The surface this binder covers is mostly helical. One stretch offers methionine and leucine beside a polar cluster of glutamate and glutamines, and another adds a hydrophobic patch of leucines, tryptophan and isoleucine that runs into a glycine-rich loop. It belongs to a helix-turn-helix transcriptional regulator from Synechococcales.

The target sequence, possibly one domain of the protein: MGETAKPELTAATCITPAEMRVLQELEQGHSNKAIAAALIVSPRTVESHMANLLAKTGCQSRTQLLLWAIGGRSAGDKVLWEGQV

The starting binder, an antibody Fv: VH: DVQLQESGPSLVKPSQTLSLTCSVTGDSISSGILSWIRKFPGNRLEYMGYVLNEEIKYYNPSLKSRISITRDTSKNQYYLDLNSVTTEDTATYYCANNSGSYWGQGTLVTVSA VL: DIVLTQSPATLSVTPGNSVSLSCRASQSVYFKVHWYQQKSHESPRLLIKYVFLLQSGIPSRFRGRGRGTRFRLSINSVETEDFGMYFCQQSYELPRTFGGGTKLEIK

Predicted complex (target, then binder):
């Protein structure tokens, strides 16, 4: 991934276009397998993007990430906004 | 291809309940997220809410106790109920998937005596 | 609620010229800004998701960009099929909100 290969990139806090495409599919309620099919990538690639998204947003689960993506409120949502630098 | 289609009455009297159906073809709704949006005269769009499932829903606070969004997975349909309507609820009503990539054609509902 | 202010309200352009439409948010909405087109008697059509992700089937003359509270939709070499209403929408905070729209019309 270009983000992990560039120390000057804020990969830990910067959501990439590829991760945003996964977020768009997640908003539709799709499984990782369905996301992989829709984006024409391997399921392992989707799992990597999901792991990166969880780390970057501070979400603890796929469900937390989904609710964050669609603007839902939770205790994690508040922490996520403040930790996204 | 996924298609969304709104249906229901085009005229509702004040104080009644506006009830609309969103029928989905081309995919099962069991894992989907559906939003209702309305467009008032004058091009103002308002997000009404979403349903993921029976446990996870959202309603715009501006509609608070008047709105209910439900689904029936066996019929592959979503429903909007808006009770105690007034003329200010006159709008074109849309169902759309949560990402906004698919929209129904919209249905105009007029609230008039 | 987060207010999205679109400007101008109406933009008159001769086909072949380029335009830029503005959307300003009342607070930071991160990258959760989206652009829709709506032509008369049609449903909204998603053009751009997350500031700059061009949707399938949308011509490459459409581009989005933005930072902070400021977002723009650019259309290079406007075509006659592009006339209509354009709305920005945020999904950072519930309720999701839409801008008031910009009407793109022939000059």
């Amino acid at each position: 991934m270009g983000e992990t290969a560039k120390p000057e990139l804020t990969a830990a806090t910067c959501i990439t276009p590829a991760e945003m495409r996964v977020l768009q599919e997640l908003e539709q309620g799709h499984s990782n397998k369905a996301i992989a099919a829709a984006l024409i990538v391997s399921p392992r690639t989707v799992e990597s993007h999901m792991a990166n998204l969880l780390a970057k947003t501070g979400c603890q689960s796929r469900t937390q990430l989904l609710l964050w993506a669609i603007g839902g409120r939770s205790a994690g949502d508040k922490v996520l906004w403040e930790g996204q630098v | 291809d996924v298609q969304l289609q709104e249906s229901g009455p085009s005229l509702v009297k004040p104080s009644q309940t506006l009830s609309l159906t969103c029928s989905v073809t081309g995919d099962s709704i069991s894992s989907g997220i559906l939003s209702w949006i309305r467009k008032f005269p004058g091009n103002r769009l308002e997000y009404m809410g979403y349903v993921l499932n029976e446990e996870i829903k959202y309603y715009n606070p501006s509609l608070k106790s008047r709105i209910s969004i439900t689904r029936d997975t066996s019929k592959n349909q979503y429903y909007l109920d808006l009770n105690s309507v007034t003329t200010e609820d006159t709008a074109t009503y849309y169902c759309a998937n949560n990402s906004g990539s698919y929209w129904g054609q919209g249905t105009l509902v007029t609230v008039s005596a | 609620d987060i207010v999205l202010t679109q400007s101008p309200a109406t933009l008159s352009v001769t086909p072949g010229n380029s335009v830029s439409l503005s959307c300003r948010a009342s607070q930071s909405v991160y990258f959760k800004v989206h652009w829709y087109q709506q032509k008369s008697h049609e449903s909204p059509r998603l053009l751009i998701k997350y500031v700059f992700l061009l949707q399938s089937g949308i011509p490459s003359r459409f581009r989005g960009r933005g930072r902070g509270t400021r977002f723009r939709l650019s259309i290079n070499s406007v075509e006659t099929e592009d006339f209509g209403m354009y709305f920005c929408q945020q999904s950072y905070e519930l309720p999701r909100t839409f801008g008031g729209g910009t009407k793109l019309e022939i000059k």

All structures and effects here are computed: a prediction, not an experiment, settles each verdict. Numbering runs sequentially along each chain rather than by an antibody scheme. Binder residues are marked heavy or light, and unmarked residues are the target's. Each round modifies the current lead, initially the starting design, and is judged against it.

Round 1 combines heavy G32D, heavy L52I and light L53I, and comes out behind in the prediction. Light Ile53 rests against Met20 and Arg21 just as the leucine does, while the two heavy positions go from no steady contact to grazing the target. The binder shifts, but the contacts offer no clear cause for the setback.

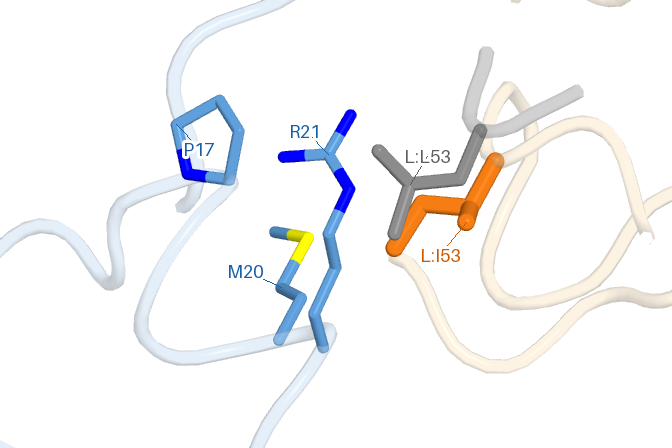
Light L53I near Pro17, Met20 and Arg21, with the old side chain gray, the new one orange and target residues blue. Dashes in these pictures mark polar contacts in a single prediction; the text counts only contacts that most of the models share.

In round 2, heavy S99R with light K49R, S91D and Y92L is predicted to weaken binding greatly. Heavy Arg99 trades a hydrogen bond to Gln28 for a salt bridge to Glu25, and light Arg49 preserves the bridge to Glu27. Light Asp91, however, brings a negative charge close to Glu27, and that repulsion may outweigh the gains.

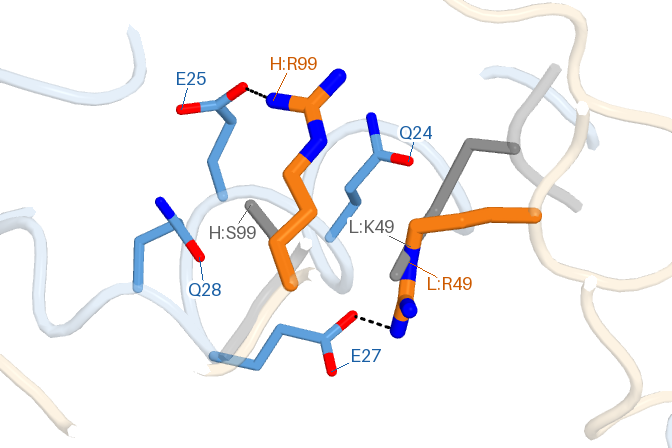
Heavy S99R and light K49R with Gln24, Glu25, Glu27 and Gln28.

Round 3 tries light Y30P, Y50G, F52E and Q55P, a set computed to be highly unfavorable. No reliable binding arrangement emerges. In the lead, light Tyr50 lies across Met20, Leu23 and Gln24 and hydrogen-bonds to Glu27, light Phe52 covers Met20, and light Gln55 bonds to Gln24. Removing them together probably strips away much of the grip on this helix.

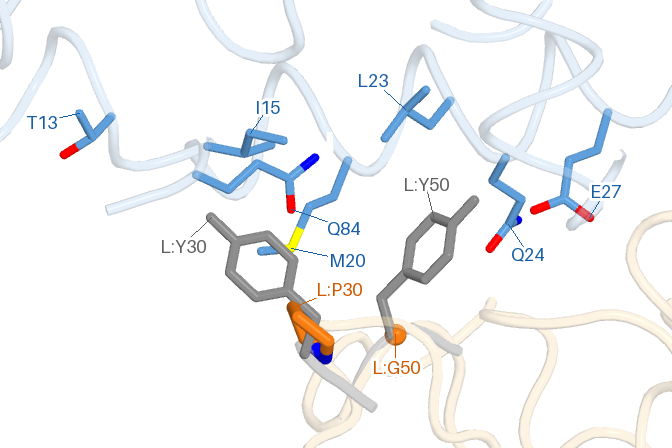
Light Y30P and Y50G, overlaid on the lead's pose, near Thr13, Met20, Leu23 and Glu27.

With light K32V, K49Y, L53W and S91F in round 4, predicted affinity is far lower, and the binder's placement is uncertain. Valine cannot reproduce the side-chain hydrogen bond from light Lys32 to the Trp68 backbone, nor tyrosine the salt bridge from light Lys49 to Glu27. The added rings may also crowd the interface.

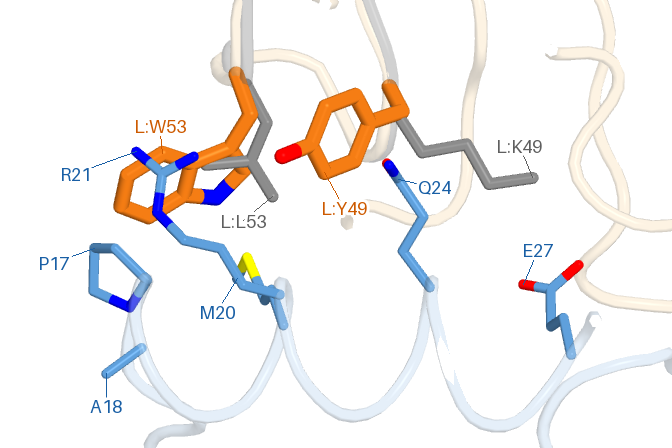
Light L53W and K49Y, overlaid on the lead's pose, near Met20, Arg21, Gln24 and Glu27.

Round 5 brings heavy G32K, heavy S99A and light Y92F, which are predicted to be advantageous and pass into the current lead. Heavy Lys32 reaches Gly29, where glycine has no steady contact. Heavy Ala99 gives up a hydrogen bond but fits against both Glu27 and Gln28, and light Phe92 stays peripheral. As the binder shifts, light Tyr30 also picks up Asp77, Lys78 and Val79, so the benefit cannot be assigned to one replacement.

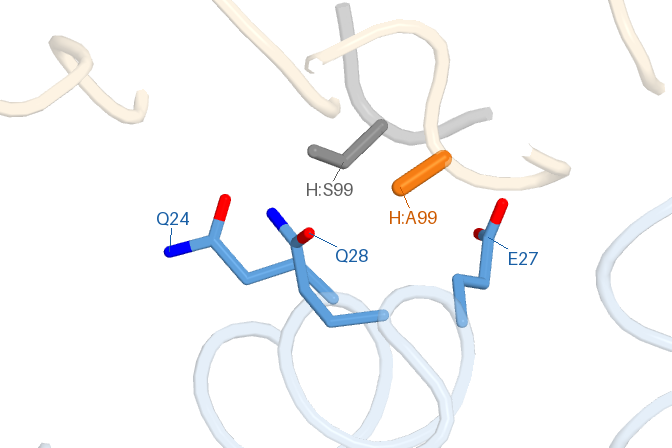
Heavy S99A beside Gln24, Glu27 and Gln28.

Round 6, with heavy S31G, I33V and N98Q plus light V51I, comes out ahead in the prediction, and all four are kept. Heavy Gln98, one carbon longer than asparagine, retains Ile70 and adds hydrogen bonds to Glu27 and the Leu66 backbone. Light Arg96 gains a salt bridge to Glu27, and light Tyr30 swaps its recent partners for the Thr13 backbone. These polar links may offset the packing lost at heavy 33 and light 51.

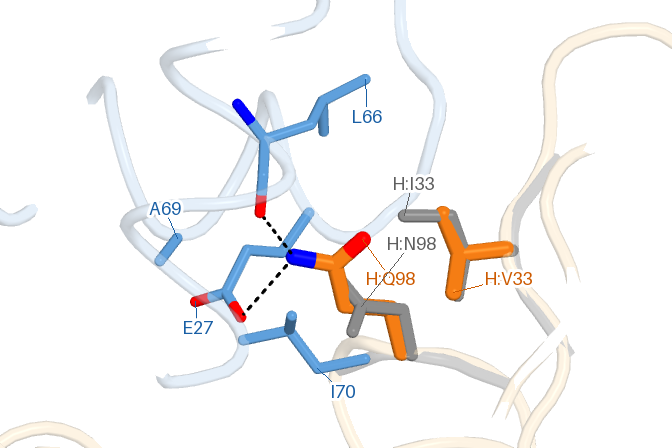
Heavy N98Q and I33V near Glu27, Leu66 and Ile70, with the old binder overlaid on the new pose.

Heavy K32Y and light F31V, L53A and S91T, in round 7, are predicted to be severely damaging. Light Phe31 nestles among Ile15, Met20, Leu23 and Trp68, whereas valine leaves that hydrophobic cluster for Leu80 and Trp81. Light Ala53 hardly reaches the helix, and heavy Gln98 loses its hydrogen bonds. Vacating the cluster is a plausible cause, though it is not tested alone.

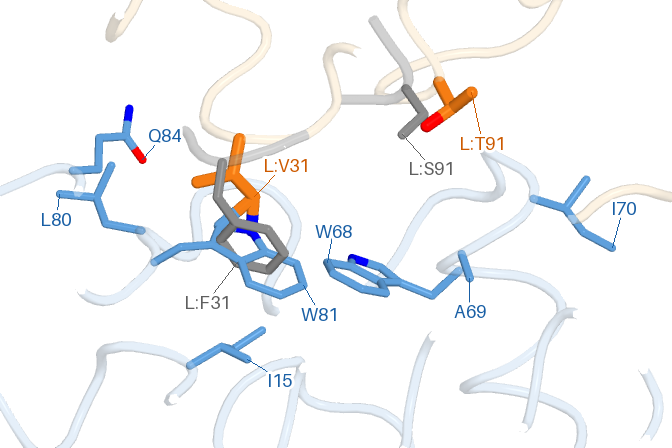
Light F31V and S91T with Ile15, Trp68, Ile70, Leu80 and Trp81.

Round 8 makes heavy L34W, heavy S101T and light Y30G. Predicted affinity is about unchanged, so the lead stays. Heavy Thr101 keeps serine's hydrogen bond to Gln28 and adds packing, as its extra methyl group allows, while heavy Trp34 has no steady target contact. Light Phe31 gains Trp81, but the bonds from light Tyr30 to Thr13 and heavy Gln98 to Glu27 disappear. Gains and losses seem to cancel.

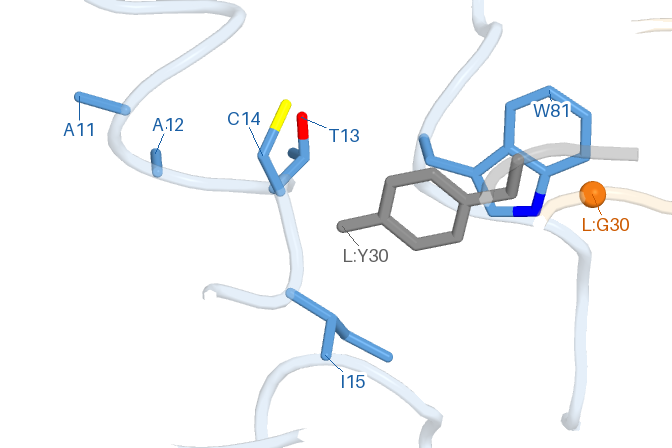
Light Y30G near Ala11 through Ile15 and Trp81.

In round 9, heavy K57T and Q98N with light F92Y and R96L are predicted to be tolerated, without a gain worth keeping. Heavy Asn98 holds only Ile70, and light Leu96 forfeits arginine's links to Glu27 and the Ile70 backbone. The polar contacts acquired in round 6 therefore look less important than they first appear.

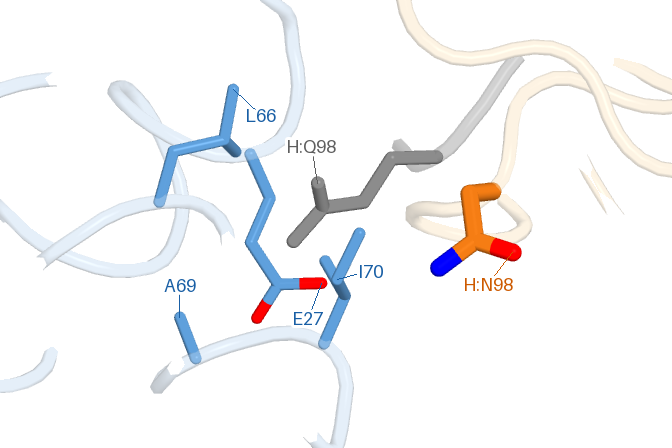
Heavy Q98N with Glu27, Leu66, Ala69 and Ile70.

Round 10 joins heavy V33K to light Y30A and Y50S and falls far behind in the prediction, yielding no dependable model of the complex. Serine is too small to cover the surface under light Tyr50, and heavy Lys33 would put a charge near hydrophobic Ile70. Either could be responsible.

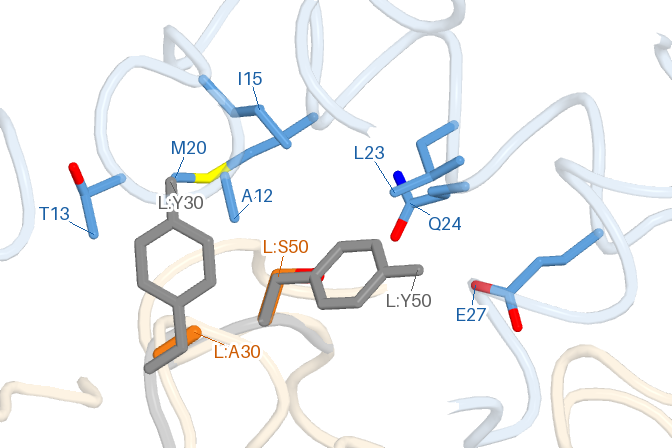
Light Y50S and Y30A, overlaid on the lead's pose, near Thr13, Met20, Leu23 and Glu27.

For round 11, heavy K57T and S101T with light Y30D and R96L are computed to be neutral and are not retained. Heavy Thr101 again adds packing on Gln28, while light Asp30 lets go of Thr13. Both light 96 and heavy Gln98 lose Glu27, further suggesting that those links are dispensable.

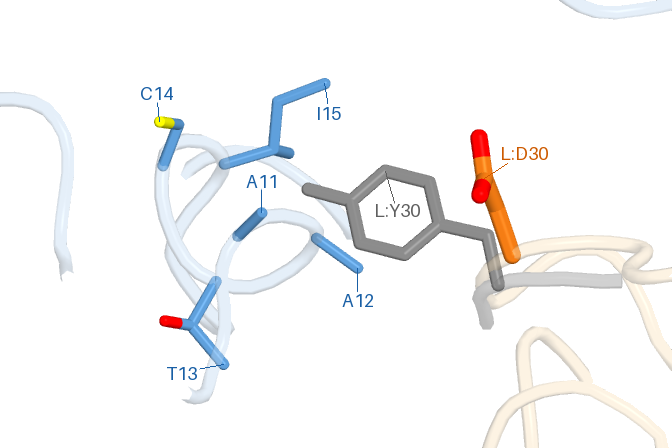
Light Y30D beside Ala11 through Ile15.

Round 12 introduces heavy K32R, heavy A99K and light Y50R, which are predicted to weaken binding sharply. The variant cannot be placed with confidence. Positive charges might seem to suit Glu27, but these long, flexible chains replace a compact alanine and a flat ring that already lie against it. Shape probably matters more here than added charge.

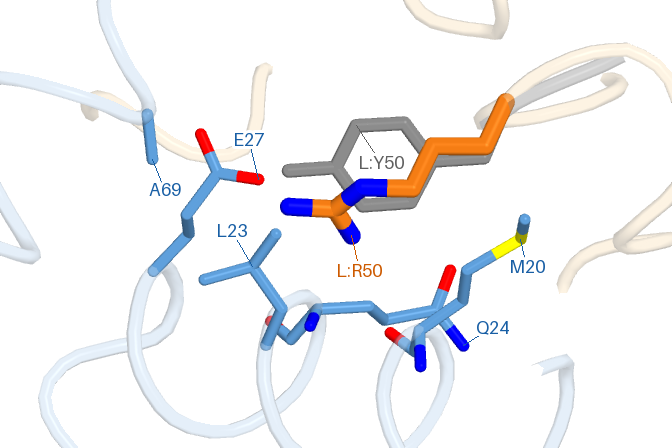
Light Y50R, overlaid on the lead's pose, with Met20, Leu23, Gln24 and Glu27.

Heavy A99L and light Y30P, F31T and S91I make up round 13, and predicted affinity is much lower. With no trustworthy arrangement to inspect, the lead supplies the only clues. Threonine is a small, polar substitute for light Phe31 in its hydrophobic cluster, and the larger residues at heavy 99 and light 91 may lack room.

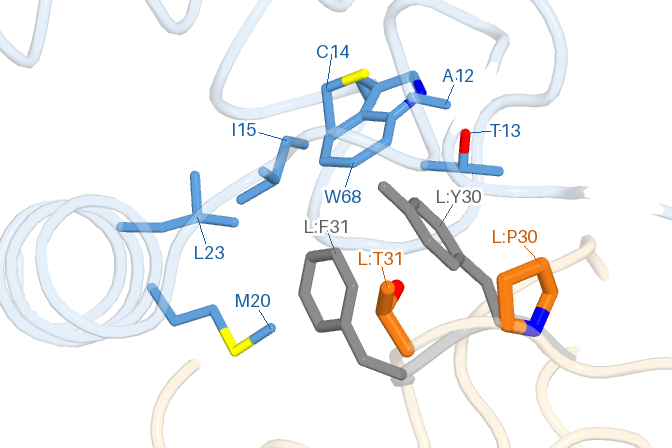
Light F31T and Y30P, overlaid on the lead's pose, near Thr13, Ile15, Met20, Leu23 and Trp68.

Round 14 pairs heavy Y58A and S101M with light F31Y and K49R, and is computed to be strongly unfavorable. Light Tyr31 keeps Ile15 and Met20 and reaches Ala12 but loses Leu23 and Trp68, perhaps because its hydroxyl is costly to bury. Heavy Met101 drops the hydrogen bond to Gln28, and heavy Ala99 loses its packing, although light Arg49 still pairs with Glu27.

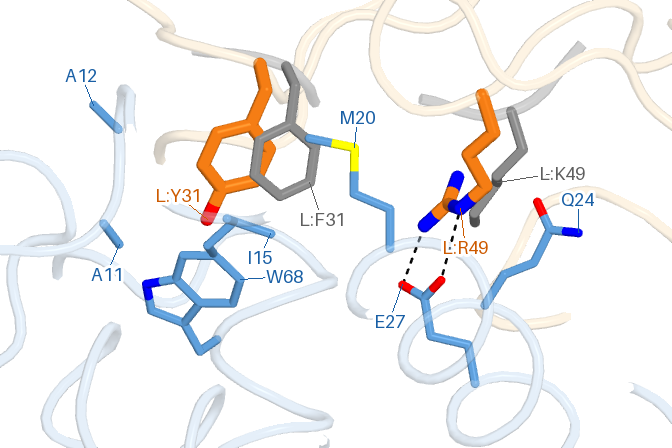
Light F31Y and K49R with Ala12, Ile15, Met20, Gln24, Glu27 and Trp68.

In round 15, heavy Y58F with light L53S and R96K comes out level in the prediction, leaving the lead in place. Light Ser53 exchanges leucine's packing on Met20, Arg21 and Gln24 for a hydrogen bond to Gln24. Light Lys96 stays against Ile70 without the salt bridge. A new backbone bond between heavy Ala99 and Glu27 may help compensate.

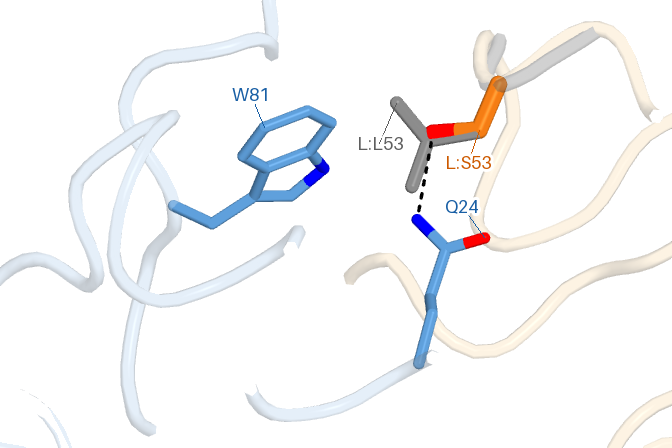
Light L53S near Gln24 and Trp81, with the old binder overlaid on the new pose.

Round 16 combines heavy L34W and S101T with light Y30G and R96T. It is predicted to strengthen binding and becomes the current lead. Only light R96T separates it from the neutral round 8, so that replacement tips the balance in this background. Yet light Thr96 has no steady target contact, having surrendered arginine's hold on Glu27 and Ile70. The effect is probably indirect: the binder settles differently, with light Ile51 joining light Phe31 on Trp81. Merely removing arginine may not suffice, since variants with leucine or lysine here only draw level.

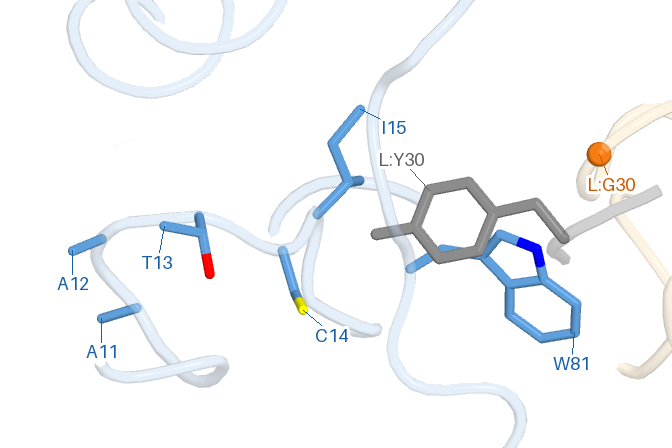
Light Y30G with Ala11 through Ile15 and Trp81.

Round 17 tests heavy K32W with light I51L, L53W and E93D, a combination predicted to be very damaging. Light Leu51 loses Trp81, and light Asp93 loses the salt bridge to Arg73. Light Trp53 exchanges Arg21 for Pro17, which light Phe52 no longer covers, while heavy Trp32 moves from Gly29 to Gln28 and His30. Light Phe31 also loses Leu23, suggesting that the added bulk disturbs nearby packing.

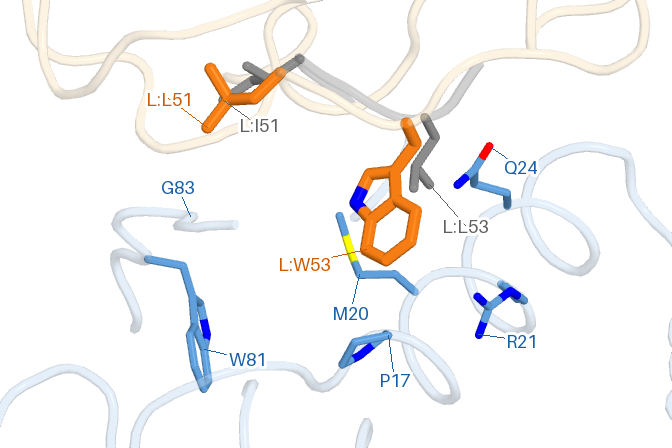
Light L53W and I51L near Pro17, Met20, Arg21 and Trp81.

In round 18, heavy K32R with light Y50F, F92W and E93D is predicted to be tolerated but does not displace the lead. Light Phe50 keeps tyrosine's packing on Met20, Leu23 and Gln24 without the bond to Glu27, which suggests that the ring matters more than the hydroxyl. Heavy Arg32 bonds to the Gln28 backbone. Light Asp93 holds Arg73 this time, so its shorter reach alone is unlikely to explain round 17.

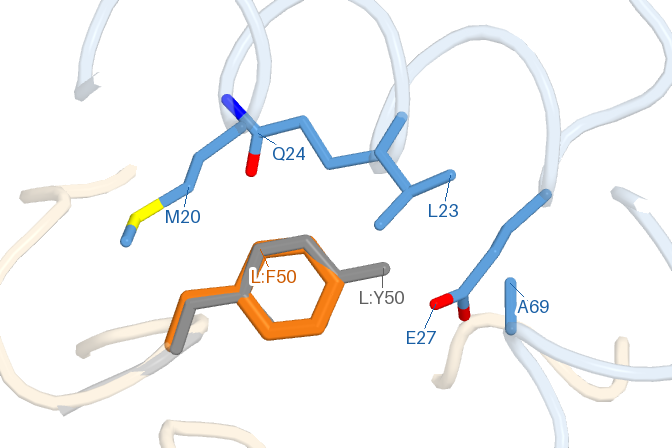
Light Y50F with Met20, Leu23, Gln24 and Glu27.

The best design overall is the lead from round 16, which comes out far ahead of the start in the prediction. It carries heavy S31G, G32K, I33V, L34W, N98Q, S99A and S101T, with light Y30G, V51I, Y92F and R96T.

Its sequence: VH: DVQLQESGPSLVKPSQTLSLTCSVTGDSISGKVWSWIRKFPGNRLEYMGYVLNEEIKYYNPSLKSRISITRDTSKNQYYLDLNSVTTEDTATYYCANQAGTYWGQGTLVTVSA VL: DIVLTQSPATLSVTPGNSVSLSCRASQSVGFKVHWYQQKSHESPRLLIKYIFLLQSGIPSRFRGRGRGTRFRLSINSVETEDFGMYFCQQSFELPTTFGGGTKLEIK

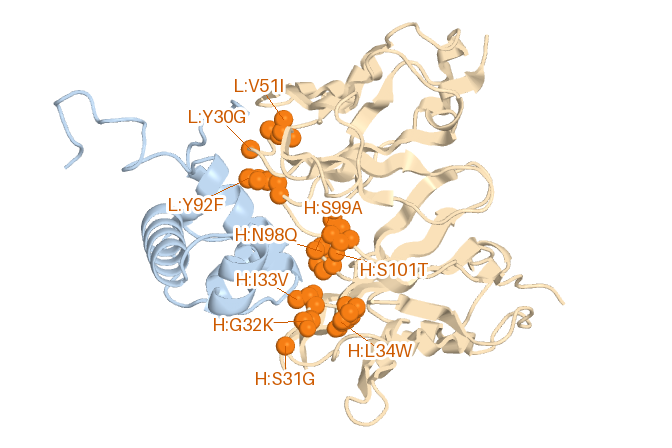
The final complex, with the target pale blue, the binder pale orange and side chains that differ from the start as orange spheres.

Against this target, the predictions favor an aromatic core on the light chain: phenylalanine at light 31 among Ile15, Met20, Leu23 and Trp68, and tyrosine or phenylalanine at light 50 across Met20, Leu23 and Gln24. Light Ile51, Phe52 and Leu53 extend the hydrophobic cover to Trp81 and along the helix. Around it, light Lys49 pairs with Glu27, light Gln55 with Gln24, light Lys32 with the Trp68 backbone, and an acid at light 93 with Arg73. On the heavy chain, the favored design sets a small alanine at heavy 99 and threonine at heavy 101 against Gln28, while heavy Val33, Tyr50, Ile56 and Gln98 cover Leu66, Leu67 and Ile70. Light 30 and 96 accept several side chains, and their polar contacts appear expendable.

The predictions disfavor removing either core ring, adding a hydroxyl at light 31, replacing light Lys49, putting tryptophan at light 53, enlarging heavy 99, or placing bulk or negative charge at light 91. Each of these warnings comes from replacements made in combination, so they describe patterns rather than isolated effects. Together they point to preserving close hydrophobic packing before adding more salt bridges or hydrogen bonds.